The starting design was an antibody Fv directed at Regulator of ribonuclease activity B from Pseudoalteromonas atlantica, and it had no well-defined position on that target. All structures and outcomes described here were computed, and none was tested by experiment.

Target sequence: MSTEEQAEWFEFNQETVEALIEDGSDSTKPHTIEYHFAGDDFDVLEKAAVDAFKAGFEVGDAEELMLDDGGTIFCFDAVVERLLDVDLINADTVKLLAIAQKQNVQFDGWGTYFIES

Starting design: VH: QVQLVQSGAEVKKPGASVKVSCKGSGYILYRQRIHWVRQAPGQRLEWIGEIYTYNGKEYYNQKFKGRVTLTVDISASTAYMELSSLRSEDTAVYYCARLSKKPELIGVLDVWGQGTLVTVSS VL: DVVMTQSPLSLPVTPGEPASISCRSSQSLVKKSGRNRLNWYLQKPGQSPQLLIYGASNRASGVPDRFSGSGSGTDFTLKISRVEAEDVGVYYCMQSRGRPYTFGQGTKVEIK

Structure prediction before any mutation:
Amino acid sequence: MSTEEQAEWFEFNQETVEALIEDGSDSTKPHTIEYHFAGDDFDVLEKAAVDAFKAGFEVGDAEELMLDDGGTIFCFDAVVERLLDVDLINADTVKLLAIAQKQNVQFDGWGTYFIES
Amino acid sequence: QVQLVQSGAEVKKPGASVKVSCKGSGYILYRQRIHWVRQAPGQRLEWIGEIYTYNGKEYYNQKFKGRVTLTVDISASTAYMELSSLRSEDTAVYYCARLSKKPELIGVLDVWGQGTLVTVSS
Amino acid sequence: DVVMTQSPLSLPVTPGEPASISCRSSQSLVKKSGRNRLNWYLQKPGQSPQLLIYGASNRASGVPDRFSGSGSGTDFTLKISRVEAEDVGVYYCMQSRGRPYTFGQGTKVEIK
Repeated sequence: MSTEEQAEWFEFNQETVEALIEDGSDSTKPHTIEYHFAGDDFDVLEKAAVDAFKAGFEVGDAEELMLDDGGTIFCFDAVVERLLDVDLINADTVKLLAIAQKQNVQFDGWGTYFIES
Repeated sequence: QVQLVQSGAEVKKPGASVKVSCKGSGYILYRQRIHWVRQAPGQRLEWIGEIYTYNGKEYYNQKFKGRVTLTVDISASTAYMELSSLRSEDTAVYYCARLSKKPELIGVLDVWGQGTLVTVSS
Repeated sequence: DVVMTQSPLSLPVTPGEPASISCRSSQSLVKKSGRNRLNWYLQKPGQSPQLLIYGASNRASGVPDRFSGSGSGTDFTLKISRVEAEDVGVYYCMQSRGRPYTFGQGTKVEIK
């Protein structure tokens, strides 16, 4: 795992958390954080989902998406409840990047629903 | 080849509404931030708003608030912008664009539609 | 709103010579990370805008090294070391530091 890649995700996480708070989310309440994974091989992506489950995340079923050229991509989310806290999200990101590298799948960032105060 | 393909040119009268479509591959609209930008003849680019397809959160430029609605139909892989109460100054080319999800490209619109000319004339 | 001001608005150039475009923001574009939320786009005739420079100074994939960006905070510059015929079009700076995202007036680069 590249230290440069990890640092780029940490900057992304900090800016994403700041943007959510500026947009009105209540950082004092737990948020449902959904980390996105993608890959072009269903069986490989399912191995990543198993690793995420073992690491303590809830995992959804892999979904199939069809591309314009007839190709296929598969996606799943690793889900956890966290305060909207960059240190907690960075700790999750370290684990999930390691899983993505191990299984040769794409870690595709994360999202959450706003929690109004 | 990732593309956003927009609907064709429209001619409208003042007071009407227009709904512009922006079709992408299913993956391009899966949990994406889709932005809308316009360019009136001889004028600068002007940001209209964005929609995050993951949680439905919309954010509008206050200049257009109340007249613009952004929606997404994920099953059709299509985003829409509807602008109501059209005026002649709304004549412009309207673009949809995707905000990059790459961490090094924060704040970058990396995929743009071809543009849709909307002409408002009496 | 953050006001973006470009200079010059029209830039006729002789092929092979350098070009320089200035962009000034009404507010600082630097985030706590030290990154500047300033991007440069080129809109070639009849085309949609395309990314040239992100984070004030980083070339986008596929952009020739004759393009360079510099500056921080409120003052930014795009340079083309040797202008080629394919470089004609309108150059825009854009801030994504805060909503609404705003663009400069554009600088039309054309061959004289």

Residues are numbered sequentially along each chain, not by an antibody scheme. Each step made one or more swaps in the reference, meaning the best design up to that point, and was judged against it.

## Step 1: heavy-chain Tyr27

Heavy-chain p.Tyr27Lys, in CDR-H1, was predicted to impair binding. It exchanged a broad aromatic ring for a flexible, positively charged side chain. Neither version could be placed reliably on the target, so no particular contact explained the loss.

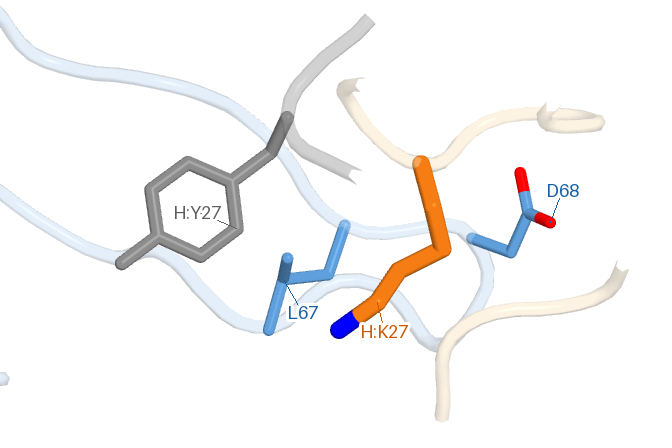
Heavy-chain p.Tyr27Lys near target Leu67 and Asp68, with the old binder laid onto the new pose, the old side chain in gray, the new one in orange and target residues in blue. Only one of the repeated predictions is pictured each time, with dashes for its possible hydrogen bonds; the text goes by what most predictions agree on, which may be fewer bonds.

## Step 2: light-chain Arg35

With light-chain p.Arg35Gln, in CDR-L1, predicted binding was probably reduced. Glutamine can still form hydrogen bonds but lacks the positive charge, which may have mattered against so acidic a target. The pose was too uncertain to confirm that.

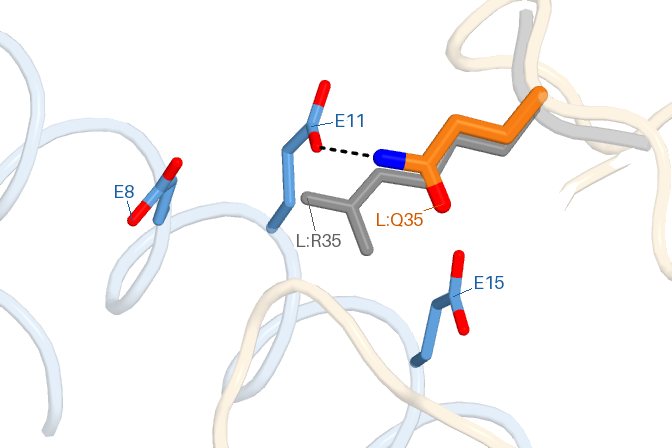
Light-chain p.Arg35Gln with target Glu8, Glu11 and Glu15.

## Step 3: heavy-chain Ile106 and light-chain Lys31

Heavy-chain p.Ile106Arg + light-chain p.Lys31Gly left predicted binding essentially unchanged. CDR-H3 gained a positive charge while CDR-L1 lost one, and the Fv still found no definite position. Both swaps could have been neutral, or they could have offset each other. Neither was kept.

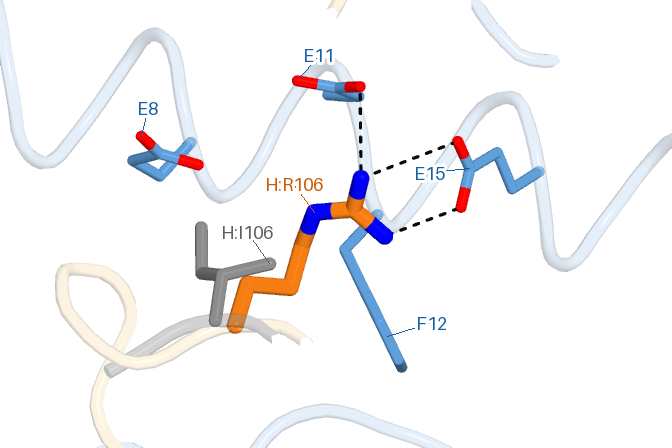
Heavy-chain p.Ile106Arg with target Glu8, Glu11, Phe12 and Glu15, the old binder superposed on the new pose.

## Step 4: heavy-chain Tyr54

The design carrying heavy-chain p.Tyr54Ser was expected to be a weaker binder. Serine retained a hydroxyl in CDR-H2 but gave up the ring's surface and reach. There was no dependable interface from which to read a cause.

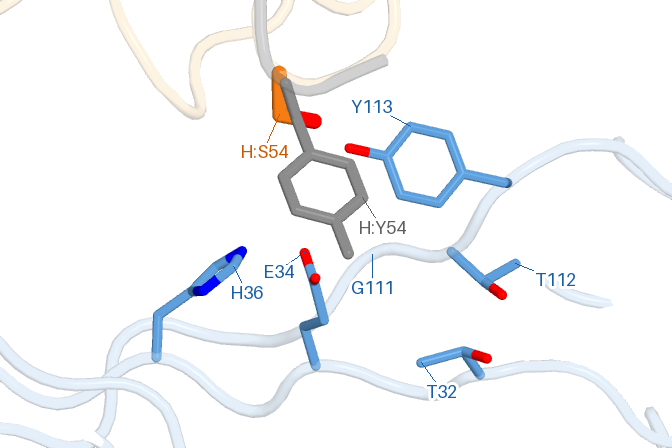
Heavy-chain p.Tyr54Ser with target Glu34, His36 and Gly111 through Tyr113.

## Step 5: light-chain Arg35 and Gly98

Light-chain p.Arg35Lys + p.Gly98Lys reduced predicted binding. The first swap conserved a charge in CDR-L1, while the second put a long, charged side chain into CDR-L3. Replacing glycine can restrict a loop's backbone, but the pose was unresolved and the two effects could not be separated.

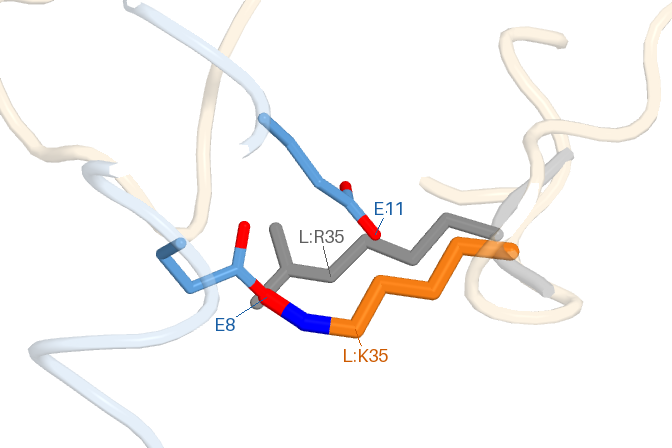
Light-chain p.Arg35Lys near target Glu8 and Glu11, with the old binder overlaid on the new pose.

## Step 6: heavy-chain Arg31 and Lys101

Heavy-chain p.Arg31Pro + p.Lys101Tyr was predicted to weaken binding. CDR-H1 and CDR-H3 each lost a positive charge, and proline also constrained the backbone. Either kind of change might have hurt, though no trustworthy contacts were available to tell.

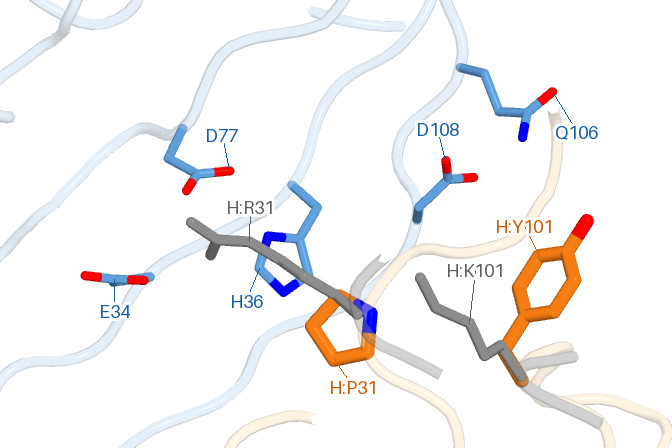
Heavy-chain p.Arg31Pro + p.Lys101Tyr with target Glu34, His36, Asp77, Gln106 and Asp108.

## Step 7: heavy-chain Arg31 and Pro103

After heavy-chain p.Arg31Tyr + p.Pro103Met, predicted binding was reduced. A neutral ring replaced the CDR-H1 arginine, and a flexible side chain replaced a proline that may have shaped CDR-H3. The placement stayed ambiguous, as did each swap's share of the loss.

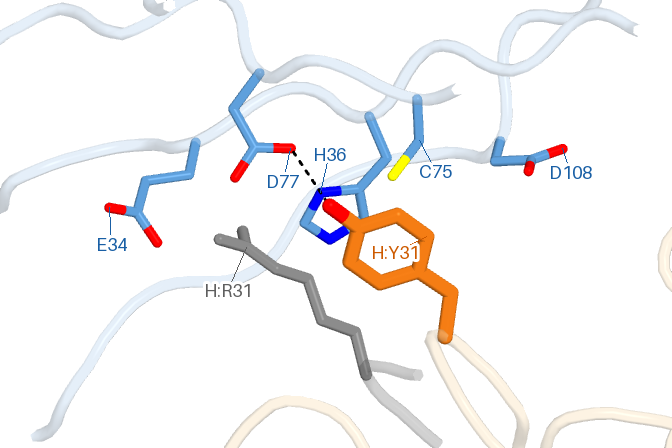
Heavy-chain p.Arg31Tyr with target Glu34, His36, Cys75, Asp77 and Asp108.

## Step 8: heavy-chain Tyr54 and Pro103

Heavy-chain p.Tyr54His + p.Pro103Phe was expected to give a weaker binder. It put a smaller, more polar ring in CDR-H2 and a bulky hydrophobic one in CDR-H3. No clear pose emerged to explain the result, and the starting design remained the reference.

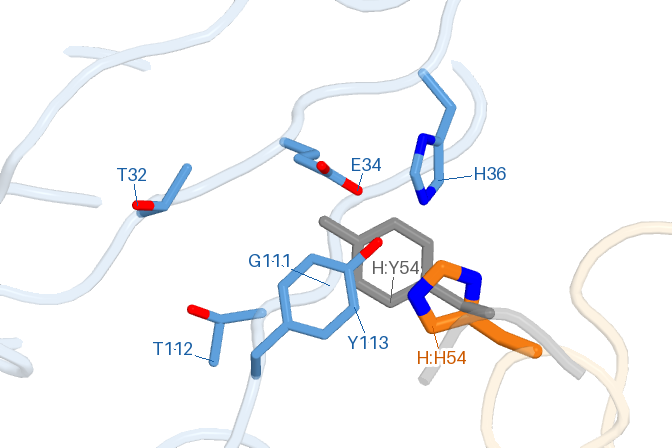
Heavy-chain p.Tyr54His beside target Glu34, His36 and Gly111 through Tyr113.

## Step 9: heavy-chain Lys57

Heavy-chain p.Lys57His, in CDR-H2, was predicted to improve binding, and this design became the reference. The Fv now took up a defined position, with the histidine resting against target Asp23 in a helix and Phe114 in a loop. A compact polar ring plausibly suited that mixed acidic and aromatic spot, although there were no reliable lysine contacts to compare it with.

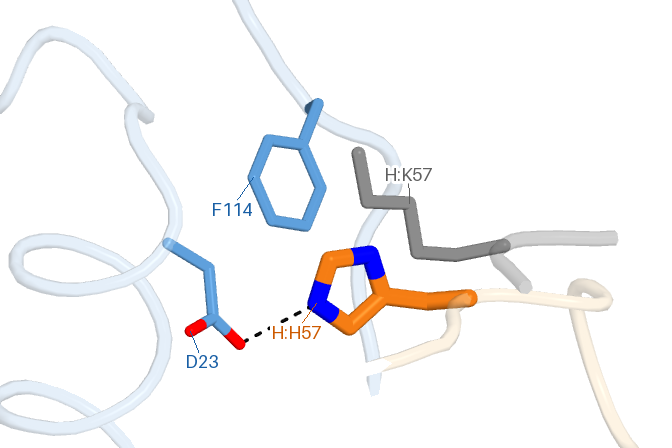
Heavy-chain p.Lys57His with target Asp23 and Phe114.

## Step 10: heavy-chain Arg33 and light-chain Arg35

With heavy-chain p.Arg33Lys + light-chain p.Arg35Lys, predicted binding was improved, and both swaps were carried forward. Heavy-chain Arg33, in CDR-H1, had only grazed target Thr16, and its replacement made no persistent contact. Light-chain Arg35 had formed salt bridges with target Glu8 and Glu11, of which the lysine kept the one to Glu11.

Those local losses did not explain the gain. Elsewhere, heavy-chain Lys101 acquired a hydrogen bond to the backbone of target Asp108, while heavy-chain Glu50 came close to target Asp23, a presumably unfavorable pairing of like charges. The slimmer lysines may have let the Fv settle differently without sacrificing charge, but neither could be credited alone.

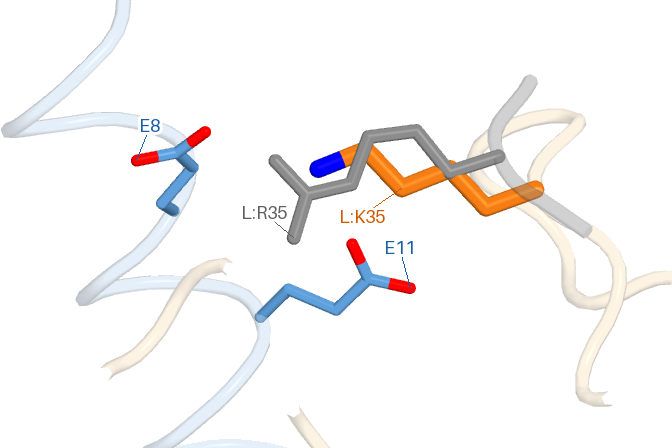
Light-chain p.Arg35Lys with target Glu8 and Glu11.

## Step 11: heavy-chain Ile106

Heavy-chain p.Ile106Leu was predicted to impair binding severely and was dropped. The CDR-H3 isoleucine had nestled against Glu11, Phe12 and Glu15 on the target helix, whereas with leucine the whole pose became uncertain. The two side chains are isomers of similar hydrophobicity, so shape was the likely issue. Isoleucine branches next to the backbone, which may have suited both the loop and the helical surface.

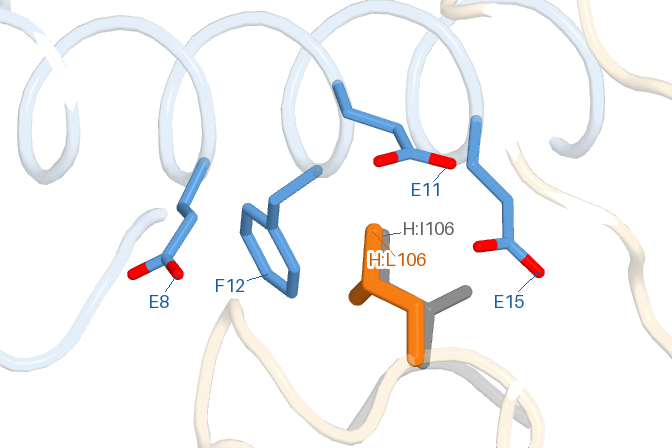
Heavy-chain p.Ile106Leu with target Glu8, Glu11, Phe12 and Glu15.

## Step 12: heavy-chain His57

Heavy-chain p.His57Lys, a return to the starting residue, slightly improved predicted binding and gave the new reference. Like histidine, lysine lay against target Asp23 and Phe114, but it added a hydrogen bond to the Asp23 backbone. Heavy-chain Tyr59 gained packing against target Glu22, while heavy-chain Tyr30 and Lys101 lost their packing against target Cys75 and Asp108, respectively.

That trade was consistent with a small net gain. Histidine had been preferred before the swaps of step 10 and lysine after them, so the better residue here apparently depended on the rest of the Fv.

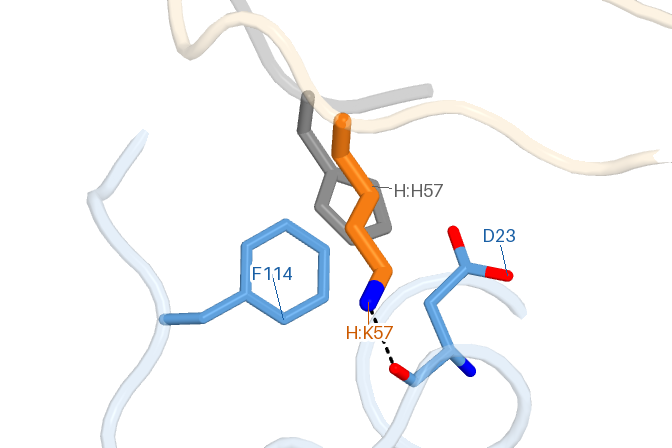
Heavy-chain p.His57Lys with target Asp23 and Phe114.

## Step 13: heavy-chain Lys102 and light-chain Gly98

Heavy-chain p.Lys102Pro + light-chain p.Gly98Lys greatly reduced predicted binding and was discarded. Neither original residue had consistently touched the target, yet the defined pose disappeared. The damage was probably indirect, since introducing proline into CDR-H3 or removing glycine from CDR-L3 could have displaced neighbors that did make contact. The light-chain swap had also featured in step 5, which made it a suspect, but it was never tested alone.

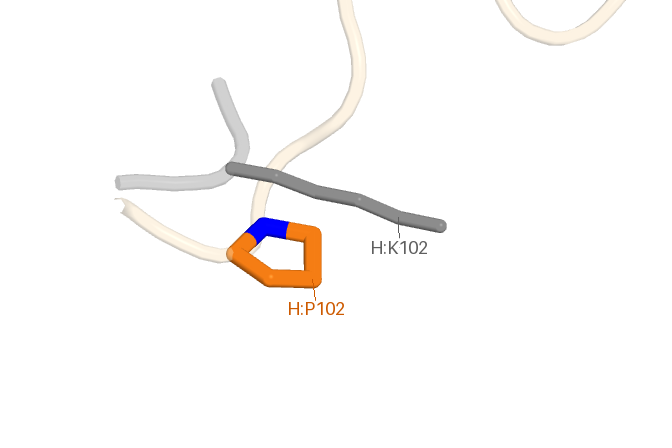
Heavy-chain p.Lys102Pro, with no target residue near enough to be drawn.

## Step 14: heavy-chain Tyr54

With heavy-chain p.Tyr54Gly, predicted binding was about unchanged, and the reference kept its tyrosine. That residue had hydrogen-bonded to target Glu34 and packed against His36, Gly111, Thr112 and Tyr113, whereas glycine only brushed Tyr113. Hydrogen bonds from heavy-chain Arg31 to target His36 and from heavy-chain Lys57 to the target Asp23 backbone also vanished.

New framework contacts may have compensated. Heavy-chain Gln1 and Ser25 hydrogen-bonded to the backbones of target Asp68 and Met66, respectively, and heavy-chain Gln3 leaned on that same aspartate. Serine had reduced predicted binding in the starting design, so losing the ring was not always tolerated.

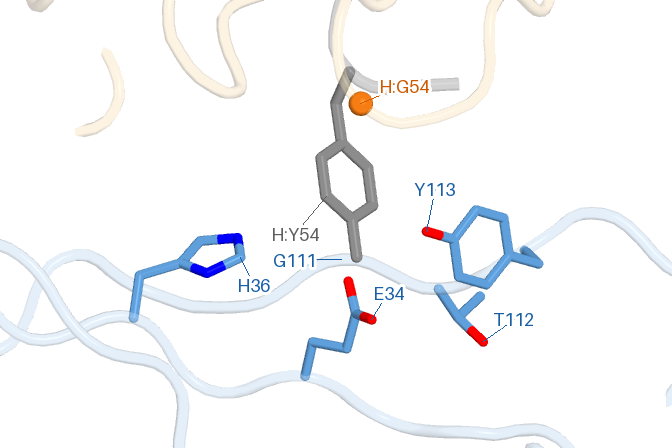
Heavy-chain p.Tyr54Gly with target Glu34, His36 and Gly111 through Tyr113.

## Step 15: heavy-chain Arg31 and light-chain Lys35

The design with heavy-chain p.Arg31Leu + light-chain p.Lys35Tyr was expected to be a far weaker binder and was set aside. The arginine had formed a salt bridge with target Asp77, besides packing against and hydrogen-bonding to target His36. The lysine had paired with target Glu11. Neutral replacements could supply neither salt bridge, a plausible reason why the Fv no longer had a clear position, though their separate costs were unknown.

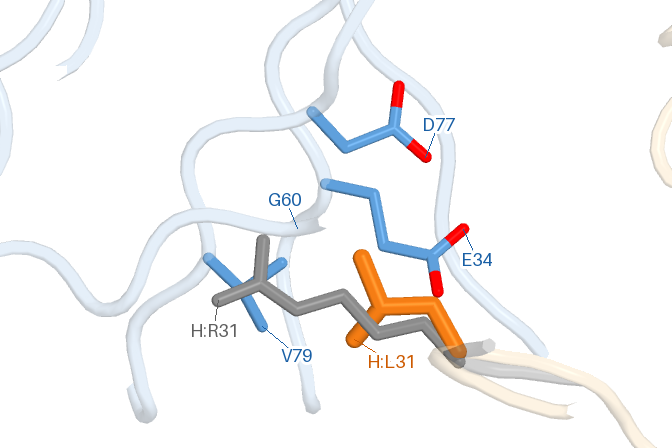
Heavy-chain p.Arg31Leu with target Glu34, Gly60, Asp77 and Val79, the old binder superposed on the new pose.

## Step 16: heavy-chain Arg31 and Tyr59

Heavy-chain p.Arg31Thr + p.Tyr59Asn sharply reduced predicted binding, and the reference stood. The arginine had engaged target His36 and Asp77, and the CDR-H2 tyrosine had lain against and hydrogen-bonded to target Glu22. Afterward no reliable pose remained. Both replacements were polar but short and uncharged, so lost reach or lost charge could have been responsible.

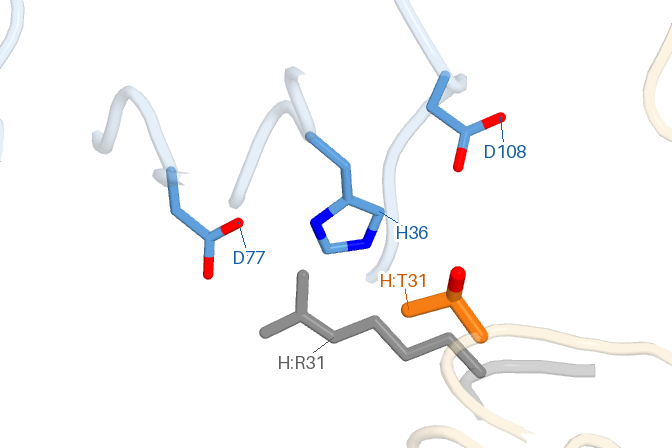
Heavy-chain p.Arg31Thr with target His36, Asp77 and Asp108.

## The final design and the target's preferences

The best design overall came from step 12: VH: QVQLVQSGAEVKKPGASVKVSCKGSGYILYRQKIHWVRQAPGQRLEWIGEIYTYNGKEYYNQKFKGRVTLTVDISASTAYMELSSLRSEDTAVYYCARLSKKPELIGVLDVWGQGTLVTVSS VL: DVVMTQSPLSLPVTPGEPASISCRSSQSLVKKSGKNRLNWYLQKPGQSPQLLIYGASNRASGVPDRFSGSGSGTDFTLKISRVEAEDVGVYYCMQSRGRPYTFGQGTKVEIK

It differed from the start only by heavy-chain p.Arg33Lys + light-chain p.Arg35Lys, yet was expected to be a far stronger binder. Its interface was modelled with moderate confidence.

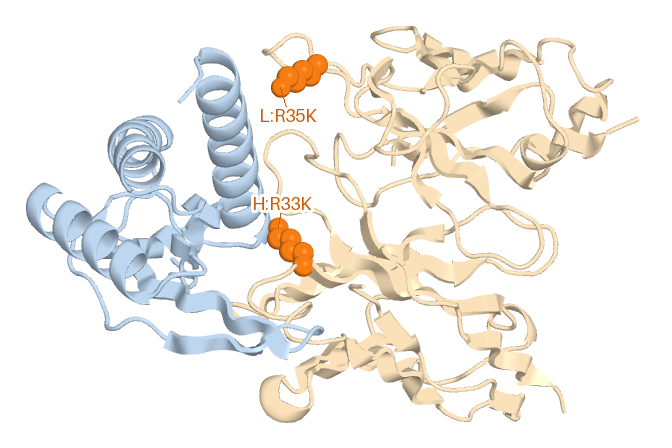
The final complex, with the target in pale blue, the binder in pale orange and the side chains that differ from the start as orange spheres.

The predictions favored long, positively charged side chains facing this target's acidic surface. Along the helical part of the site, light-chain Lys31, Lys35, Arg37 and Arg99 together formed salt bridges with target Glu11, Glu15, Glu18, Glu22 and Asp23. On the strands, heavy-chain Arg31 paired with target Asp77, and heavy-chain Lys101 with target Asp108. Lysine was preferred to arginine at heavy-chain 33 and light-chain 35 taken together, and in that setting narrowly preferred to histidine at heavy-chain 57.

Closely fitted packing accompanied those charges. Heavy-chain Pro103 and Ile106 met target Phe12, heavy-chain Tyr27 and Tyr30 covered target Leu65, and heavy-chain Tyr59 reached target Glu22. Heavy-chain Tyr54, Asn55 and Lys57 lined the target loop around Tyr113 and Phe114, although the Tyr54 ring could give way to glycine with little predicted change.

The predictions argued against even a leucine at heavy-chain 106, and against lysine at heavy-chain 27. On the weaker evidence of paired swaps, they also discouraged removing heavy-chain Arg31, Tyr59 or Pro103, and altering backbone freedom at heavy-chain 102 or light-chain 98, even though those last two positions made no lasting contact with the target.